Target, a DUF6455 domain-containing protein from Methyloceanibacter: MPNSRLLWPTREELRQRYELMDRMMETRGVDVLAALRVDGGLAFIEARAKCRYCQHEGVCRHWLASEGQRGPADFCPNAAFFKSLIES

Starting nanobody: QVQLQESGGGLVQAGGSLRLSCAASGRTDSTYYMGWFRQAPGKEREFVAAVETILLDTYNADSVKGRFTISRDNAKNTVSLQMNSLKPEDTAVYYCAAITFDLRKGTPQYYWGQGTQVTVSS

Computed backbone of the complex, before any changes:
């Protein structure tokens, strides 16, 4: 990671984190419309917040780049949320 | 400690418009979403719309897409909901919400306004 940061990323870094979440959902086969319906939409908003403050951005980027050799995404603070939408 | 004050509710004919406003005060520097929820009698509170406080990305429930527009005035810590093409099924108490993040605990915390009644007559 470039320099040490507070937990409040810049606008561009926040956008990149939300893009990582979207790529993670796509790669795991999570239906975005289904995710948006959980708990009236609150679950999705909370999932966004978890990615905004996530301490595992580098691990997340590496996991997404490892096409064909991906282990479990247990580092992700949204792992349980995504799993519930896949396996329900 | 966020205090929320809603305004702009009232009675309106079907097809009409209303604009709700919500002013936030207190410790608002950690608020990452502001939004609107509604609750009709005998129903659970449901999500209406939210805006991200930095990027200003917006999210709308399917039932209000194309009709409701959420916006945020960063300078005044105010969020507004423009409600157009109102229908009787939009009748509810509308609550402003602020979602903050406790950096030490790493958990979200919700703050709610008192609610404002919107009544849409046919």
């Amino acid at each position: 990671m470039p320099n040490s940061r507070l937990l409040w990323p810049t606008r561009e870094e926040l956008r990149q984190r939300y893009e990582l979440m979207d790529r993670m959902m796509e790669t795991r086969g999570v239906d975005v419309l289904a995710a948006l319906r959980v708990d009236g939409g609150l679950a999705f908003i909370e999932a966004r917040a978890k990615c905004r403050y996530c301490q595992h951005e580098g691990v997340c980027r590496h996991w997404l780049a490892s096409e064909g050799q991906r282990g479990p995404a247990d580092f992700c603070p949204n792992a349980a949320f995504f799993k519930s939408l896949i396996e329900s | 400690q966020v205090q929320l004050q809603e305004s702009g509710g009232g009675l309106v004919q079907a097809g009409g418009s209303l604009r709700l406003s919500c002013a936030a005060s207190g410790r608002t520097d950690s608020t990452y979403y502001m939004g609107w929820f509604r609750q009709a009698p005998g129903k659970e509170r449901e999500f209406v719309a939210a805006v991200e406080t930095i990027l200003l990305d917006t999210y709308n429930a399917d039932s209000v897409k194309g009709r409701f527009t959420i916006s945020r005035d960063n300078a005044k810590n105010t969020v507004s909901l423009q409600m157009n093409s109102l229908k009787p099924e939009d009748t509810a108490v509308y609550y402003c919400a602020a979602i903050t993040f406790d950096l030490r605990k790493g958990t979200p915390q919700y703050y709610w306004g008192q609610g404002t009644q919107v009544t849409v007559s046919s």

The site is mostly helical. On one side the target presents R11, L14, R15 and Y18. On the other, a stretch from R37 to Y53 sets the nonpolar L42, F44, I45 and A49 among the charged E46, R48, K50 and R52. Numbering runs sequentially along each chain and follows no antibody scheme. All structures and binding effects here are computed, and none has been checked by experiment.

Round 1 makes I99->V in CDR3, where the isoleucine only grazes target I45. Predicted binding is about the same, so the starting design remains the current lead. Valine has no steady contact with the target, which suggests that the extra carbon contributes little.

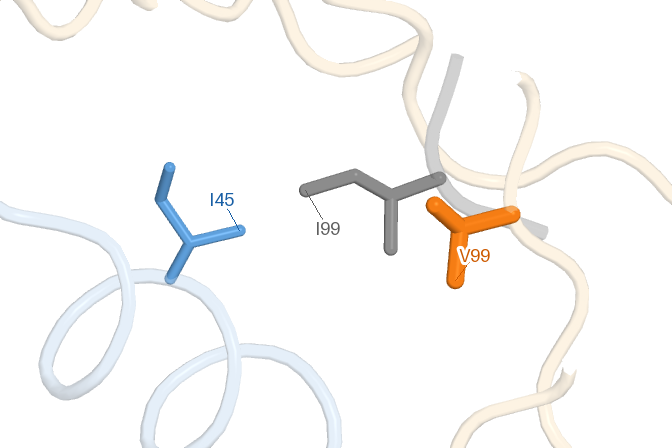
I99->V beside target I45, with the old side chain in gray, the new one in orange and target residues in blue. Dashes in these pictures mark polar contacts in a single prediction; the text follows the consensus of the predictions, so the two can differ.

Round 2 tries T53->V in CDR2, at a threonine in marginal contact with target R52. The prediction hardly moves, and the change is not kept. Valine has a similar shape without the hydroxyl and makes no lasting contact, so that hydroxyl seems dispensable.

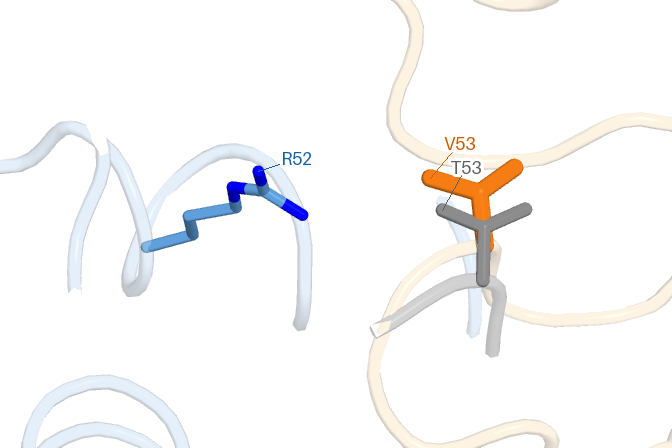
T53->V near target R52.

Round 3 is S30->G in CDR1, where serine rests against target W8. Modeled binding is essentially unchanged, and serine stays. Glycine just brushes target W8 and Y53, while binder D29 settles against W8 and may make up the difference.

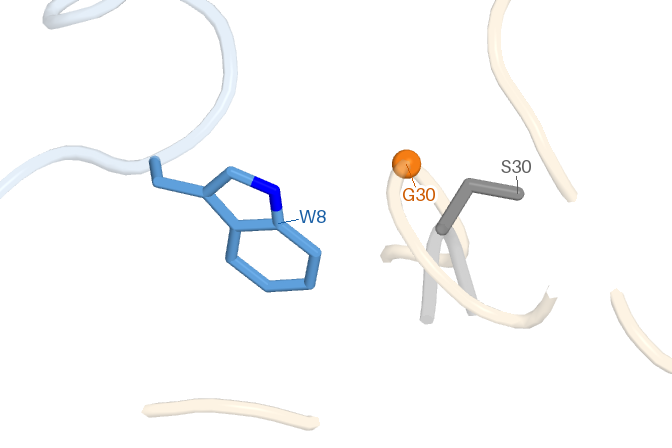
S30->G next to target W8.

Round 4 combines L103->P/Y110->R in CDR3. The leucine touches target L7, W8 and Y53, and the tyrosine lies against target L42 and E46, hydrogen bonding to the latter. The pair is predicted to weaken binding and is dropped. No reliable pose emerges, so there are no new contacts to interpret. Losing nonpolar surface or constraining the loop with proline could each be responsible.

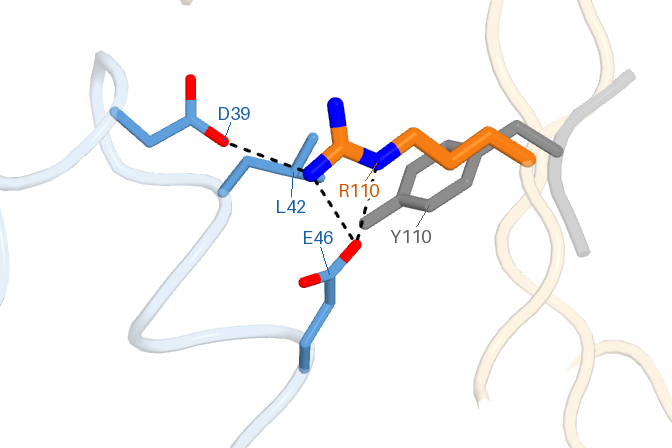
Y110->R with target D39, L42 and E46.

Round 5 brings Y33->F/P108->L. The CDR1 tyrosine contacts target I45 and R48, and the CDR3 proline contacts target E46. Together they are predicted to strengthen binding, and this becomes the current lead. Both positions keep their partners, with F33 adding target A49 and L108 adding target A49 and Y53. Fuller nonpolar coverage of this helix is a plausible reason, though neither change can be credited alone.

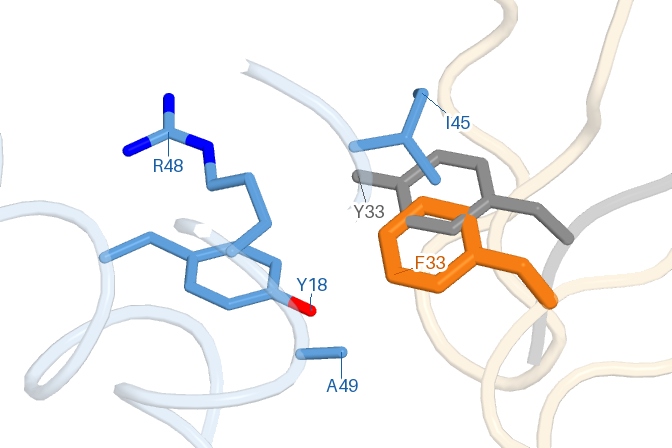
Y33->F among target Y18, I45, R48 and A49.

Round 6 tests D29->H/F33->W in CDR1. The aspartate skims target W8, while the phenylalanine meets target I45, R48 and A49. Binding is predicted to weaken sharply, so neither is retained. H29 leans on target W8, and W33 hydrogen bonds to target Y18 but gives up A49. The larger indole may fit poorly despite its new bond, although the histidine could share the blame.

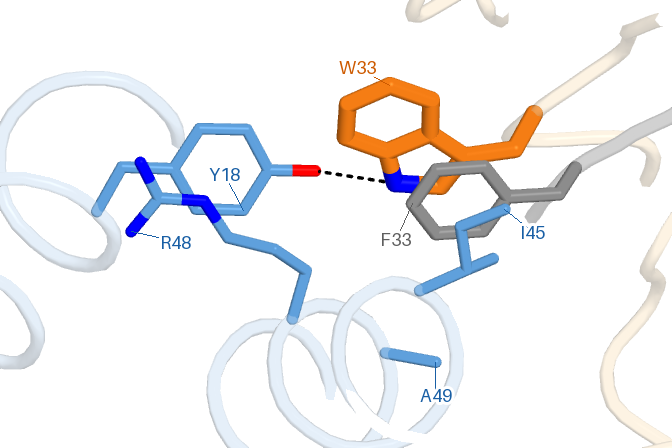
F33->W with target Y18, I45, R48 and A49.

Round 7 makes Y32->I, at a CDR1 tyrosine lying across target A49, R52 and Y53. This is predicted to strengthen binding greatly, and it joins the current lead. Isoleucine touches the same residues, but its neighbors adjust: binder F101 gains target K50, binder L103 regains target Y53, and binder F33 loses target R48 and A49. The smaller side chain probably lets CDR3 sit closer to the helix.

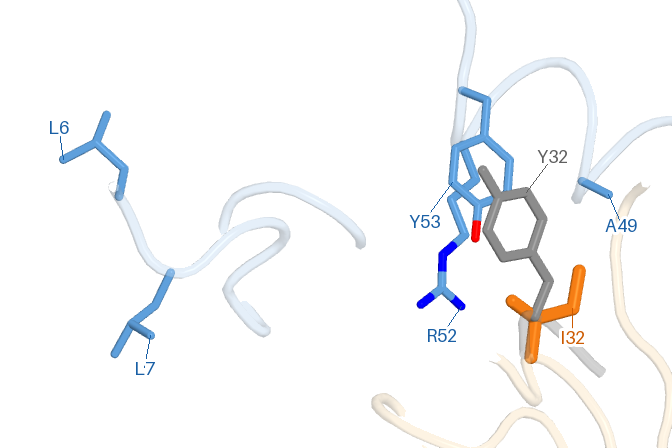
Y32->I with target L6, L7, A49, R52 and Y53.

Round 8 pairs T31->S/E52->D. The CDR1 threonine has no steady target contact, while the CDR2 glutamate touches target Y18 and forms a salt bridge with target R52. Predicted binding stays level, and the current lead stands. S31 is likewise unengaged, and the shorter D52 trades the salt bridge for a hydrogen bond to target Y18, apparently a roughly even exchange.

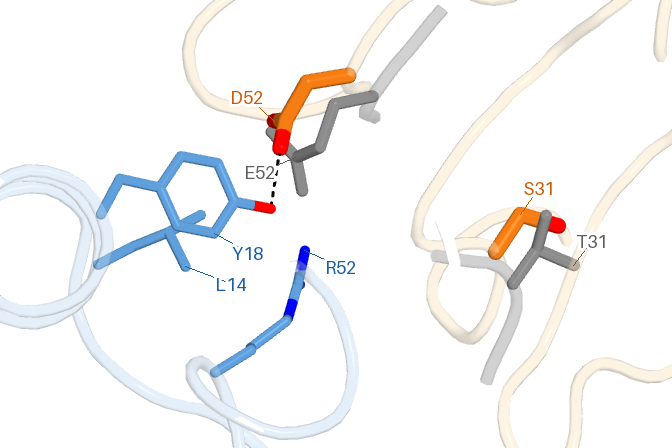
T31->S/E52->D with target L14, Y18 and R52.

Round 9 alters CDR2 with E52->D/T53->V/I54->L. The glutamate engages target Y18 and R52, and the threonine grazes R52. The isoleucine contacts target P9, R11 and L14, with a backbone hydrogen bond to R11. The set is predicted to strengthen binding and is carried forward whole.

D52 now lies against target Y18 and hydrogen bonds to it, V53 has no steady contact, and L54 rests on target R11 and L14. Binder D57 also gains a salt bridge with target R15. Since the first two changes looked neutral earlier, leucine is a tempting explanation, but it is not isolated and the changes may cooperate.

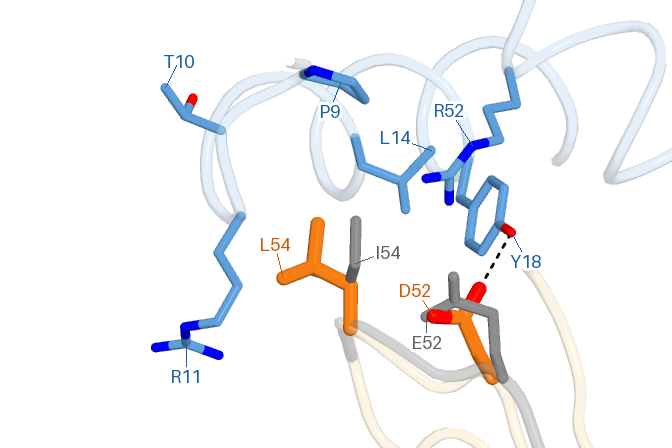
E52->D/I54->L with target residues including R11, L14, Y18 and R52.

Round 10 applies F33->Y/Y59->F/F101->I. Beforehand, F33 touches target I45, Y59 in CDR2 lies along target F44, I45 and R48 and hydrogen bonds to R48, and F101 in CDR3 covers target A49, K50 and Y53. The combination is predicted to weaken binding substantially and is discarded. Y33 still meets I45, but F59 loses R48, and I101 reaches only Y53. The missing hydrogen bond and the reduced coverage may both matter.

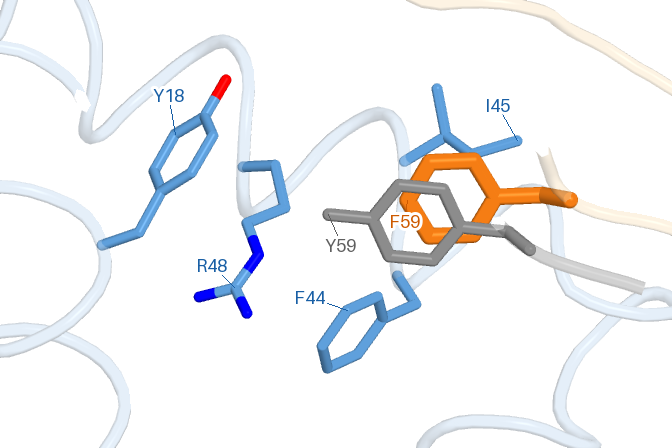
Y59->F with target Y18, F44, I45 and R48.

Round 11 is D52->N, at the aspartate that touches and hydrogen bonds to target Y18. It is predicted to weaken binding severely, so aspartate stays. Asparagine keeps the hydrogen bond, but the salt bridge from binder D57 to target R15 disappears. The two side chains are nearly the same size, and glutamate served about as well as aspartate, so negative charge beside this arginine-rich surface is probably what counts.

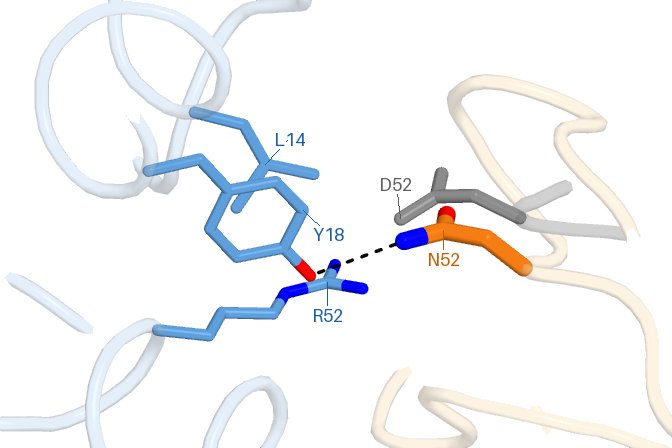
D52->N near target L14, Y18 and R52.

Round 12 tries F101->M, replacing the ring that spans target A49, K50 and Y53. Binding is predicted to weaken, and phenylalanine is retained. Methionine holds on to Y53 alone, as isoleucine did in round 10. A broad, rigid ring seems to cover this patch better than an aliphatic chain.

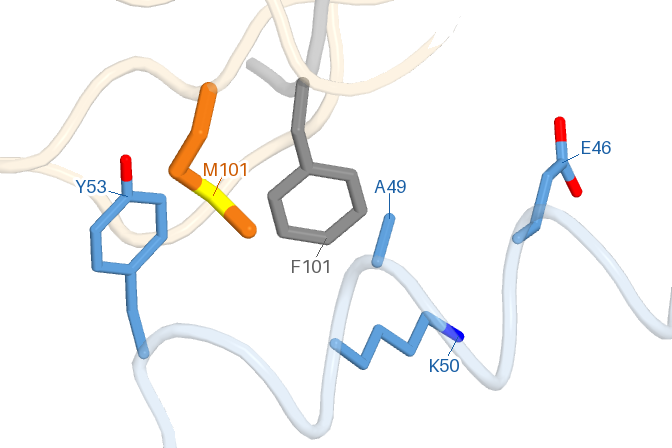
F101->M with target E46, A49, K50 and Y53.

Round 13 introduces I32->Y/L54->S/L56->G. I32 contacts target A49, R52 and Y53, L54 contacts target R11 and L14, and L56 in CDR2 has no steady partner. The trio is predicted to weaken binding by a wide margin and is set aside. Y32 misses A49, and binder F101 loses target A49 and K50, much like round 7 in reverse. S54 swaps nonpolar contact for hydrogen bonds to target R11 and R52. G56 remains unengaged but might loosen the loop, so the cost cannot be assigned to one change.

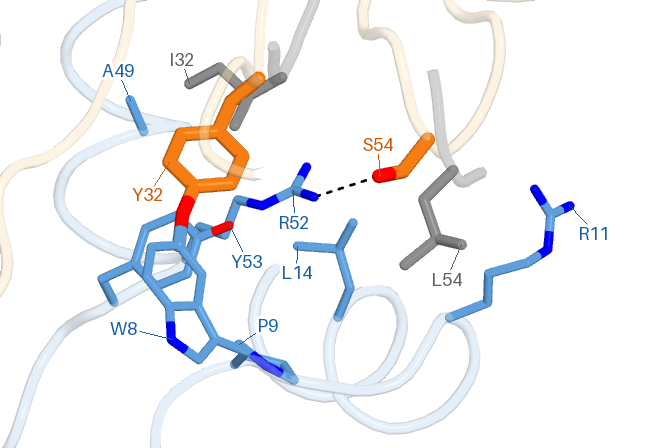
I32->Y/L54->S with target residues including R11, L14, A49, R52 and Y53.

Round 14 makes D52->I/D57->W/L108->Y. D52 hydrogen bonds to target Y18, its CDR2 neighbor D57 pairs with target R15, and L108 touches target I45 and E46. This is predicted to weaken binding greatly, leaving the current lead in place. The whole pose shifts, with I52 against target Y18, W57 against R15 and Y18, and Y108 against E46 and A49, hydrogen bonded to the E46 backbone. Removing both acids from a basic surface is a likely cost, and the added bulk may drive the shift.

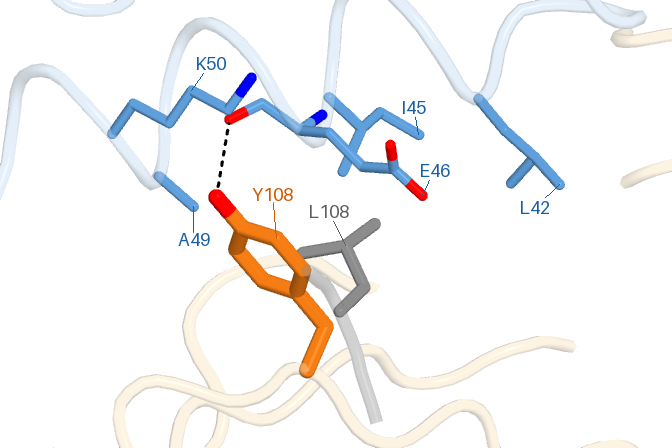
L108->Y with target L42, I45, E46, A49 and K50.

Round 15 tests L108->V by itself, at the leucine contacting target I45 and E46. The change is predicted to weaken binding and is not adopted. Valine keeps E46 but loses I45, suggesting that leucine's extra reach is useful.

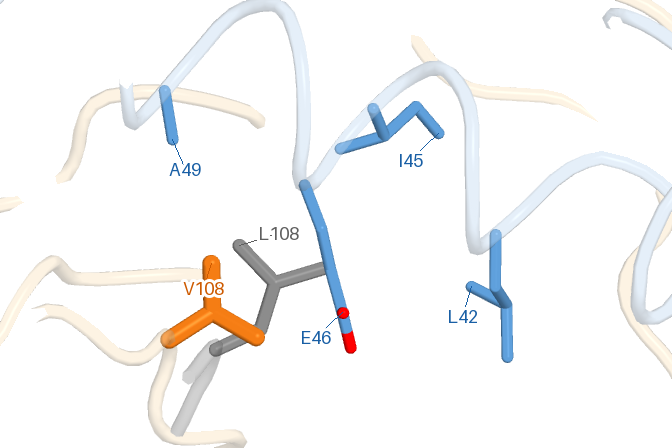
L108->V beside target L42, I45, E46 and A49.

Round 16 changes CDR3 with L103->P/T107->S/L108->P. L103 rests on target Y53, T107 brushes target E46, and L108 meets target I45 and E46. Binding is predicted to weaken steeply, and all three are dropped. P103 still touches Y53, S107 has no steady contact, and P108 loses I45 just as valine did. The contacts do not fully explain so large a fall, and the added prolines may strain the loop.

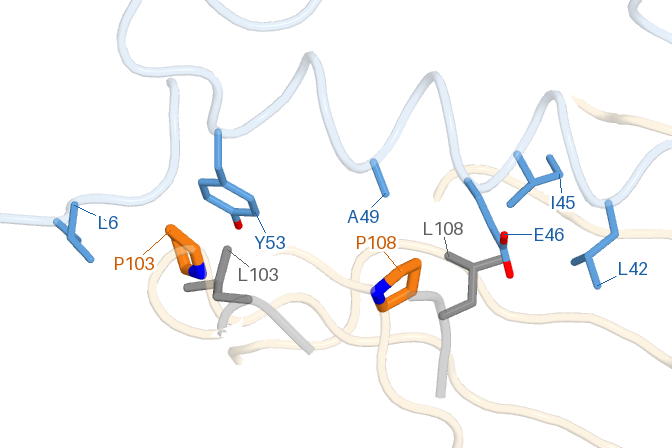
L103->P/L108->P with target residues including I45, E46, A49 and Y53.

Round 17 is F33->T, where the ring lies against target I45. This single change is predicted to weaken binding drastically, so phenylalanine remains. Threonine still touches I45, but binder F47 loses target L42, binder D52 loses its close fit against target Y18, and binder Y59 loses its hydrogen bond to target R48. The ring probably supports the surrounding interface more than its direct contact suggests.

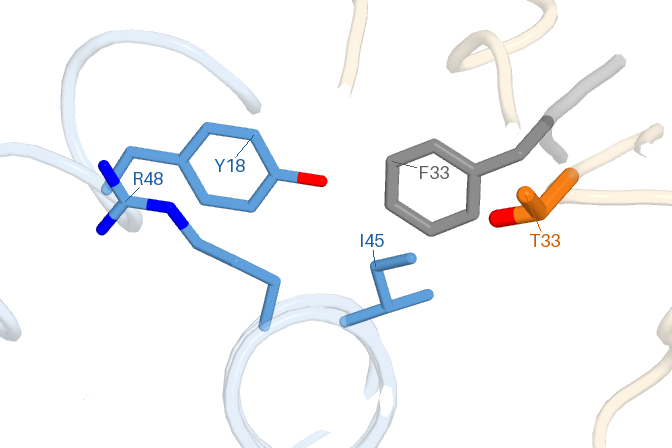
F33->T with target Y18, I45 and R48.

Round 18 pairs L54->S/G106->R. The leucine sits against target R11 and L14, and the CDR3 glycine lightly touches target E46 and K50. The pair is predicted to weaken binding greatly and is not kept. S54 again hydrogen bonds to target R11 and R52 while giving up L14. R106 reaches target Q55 and hydrogen bonds to the backbone of target Y53, but binder F101 loses target A49 and K50, and binder L108 loses target I45. The new polar bonds apparently fail to repay the lost nonpolar contact, though each change's share is unknown.

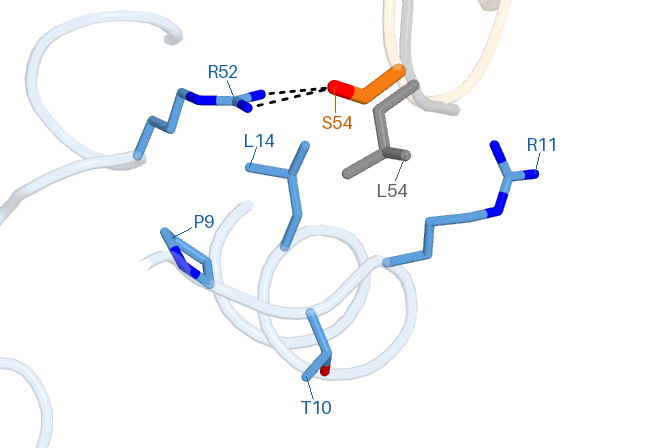
L54->S with target P9, T10, R11, L14 and R52.

The best design overall is the one from round 9, carrying Y32->I/Y33->F/E52->D/T53->V/I54->L/P108->L. Its interface is modeled with confidence, and it is predicted to bind far more strongly than the start.

Final nanobody: QVQLQESGGGLVQAGGSLRLSCAASGRTDSTIFMGWFRQAPGKEREFVAAVDVLLLDTYNADSVKGRFTISRDNAKNTVSLQMNSLKPEDTAVYYCAAITFDLRKGTLQYYWGQGTQVTVSS

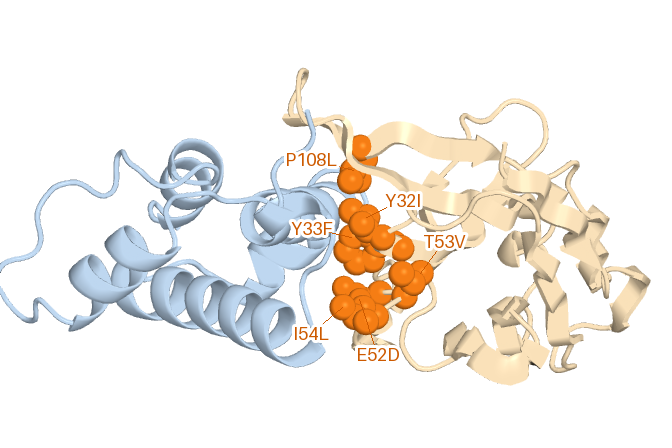
The final complex, with the target in pale blue, the binder in pale orange and side chains that differ from the start as orange spheres.

For this target, the predictions favor well-sized nonpolar side chains along the helix face from I45 to Y53. On the binder, that means isoleucine over tyrosine at 32, phenylalanine at 33 and 101, and leucine at 108, each supported by a single-change comparison. Binder L103 adds contact with target Y53, and framework F37 and F47 cover target L42.

Toward the target's basic side, the predictions favor an acid at binder position 52, near target Y18. The preferred model also has binder L54 and L55 against target R11 and L14, binder D57 and D62 paired with target R15 and R37 respectively, and binder Y59 hydrogen bonded to target R48, although none of these is tested alone. Small changes at binder positions 30, 53 and 99 make little predicted difference.

The predictions argue against neutralizing binder position 52, removing the ring at 33 or 101, and shortening 108. With less certainty, because they come in combinations, they also disfavor tryptophan at 33, serine at 54 and added prolines in CDR3. Variants that gain hydrogen bonds while giving up nonpolar fit repeatedly fare worse in these models.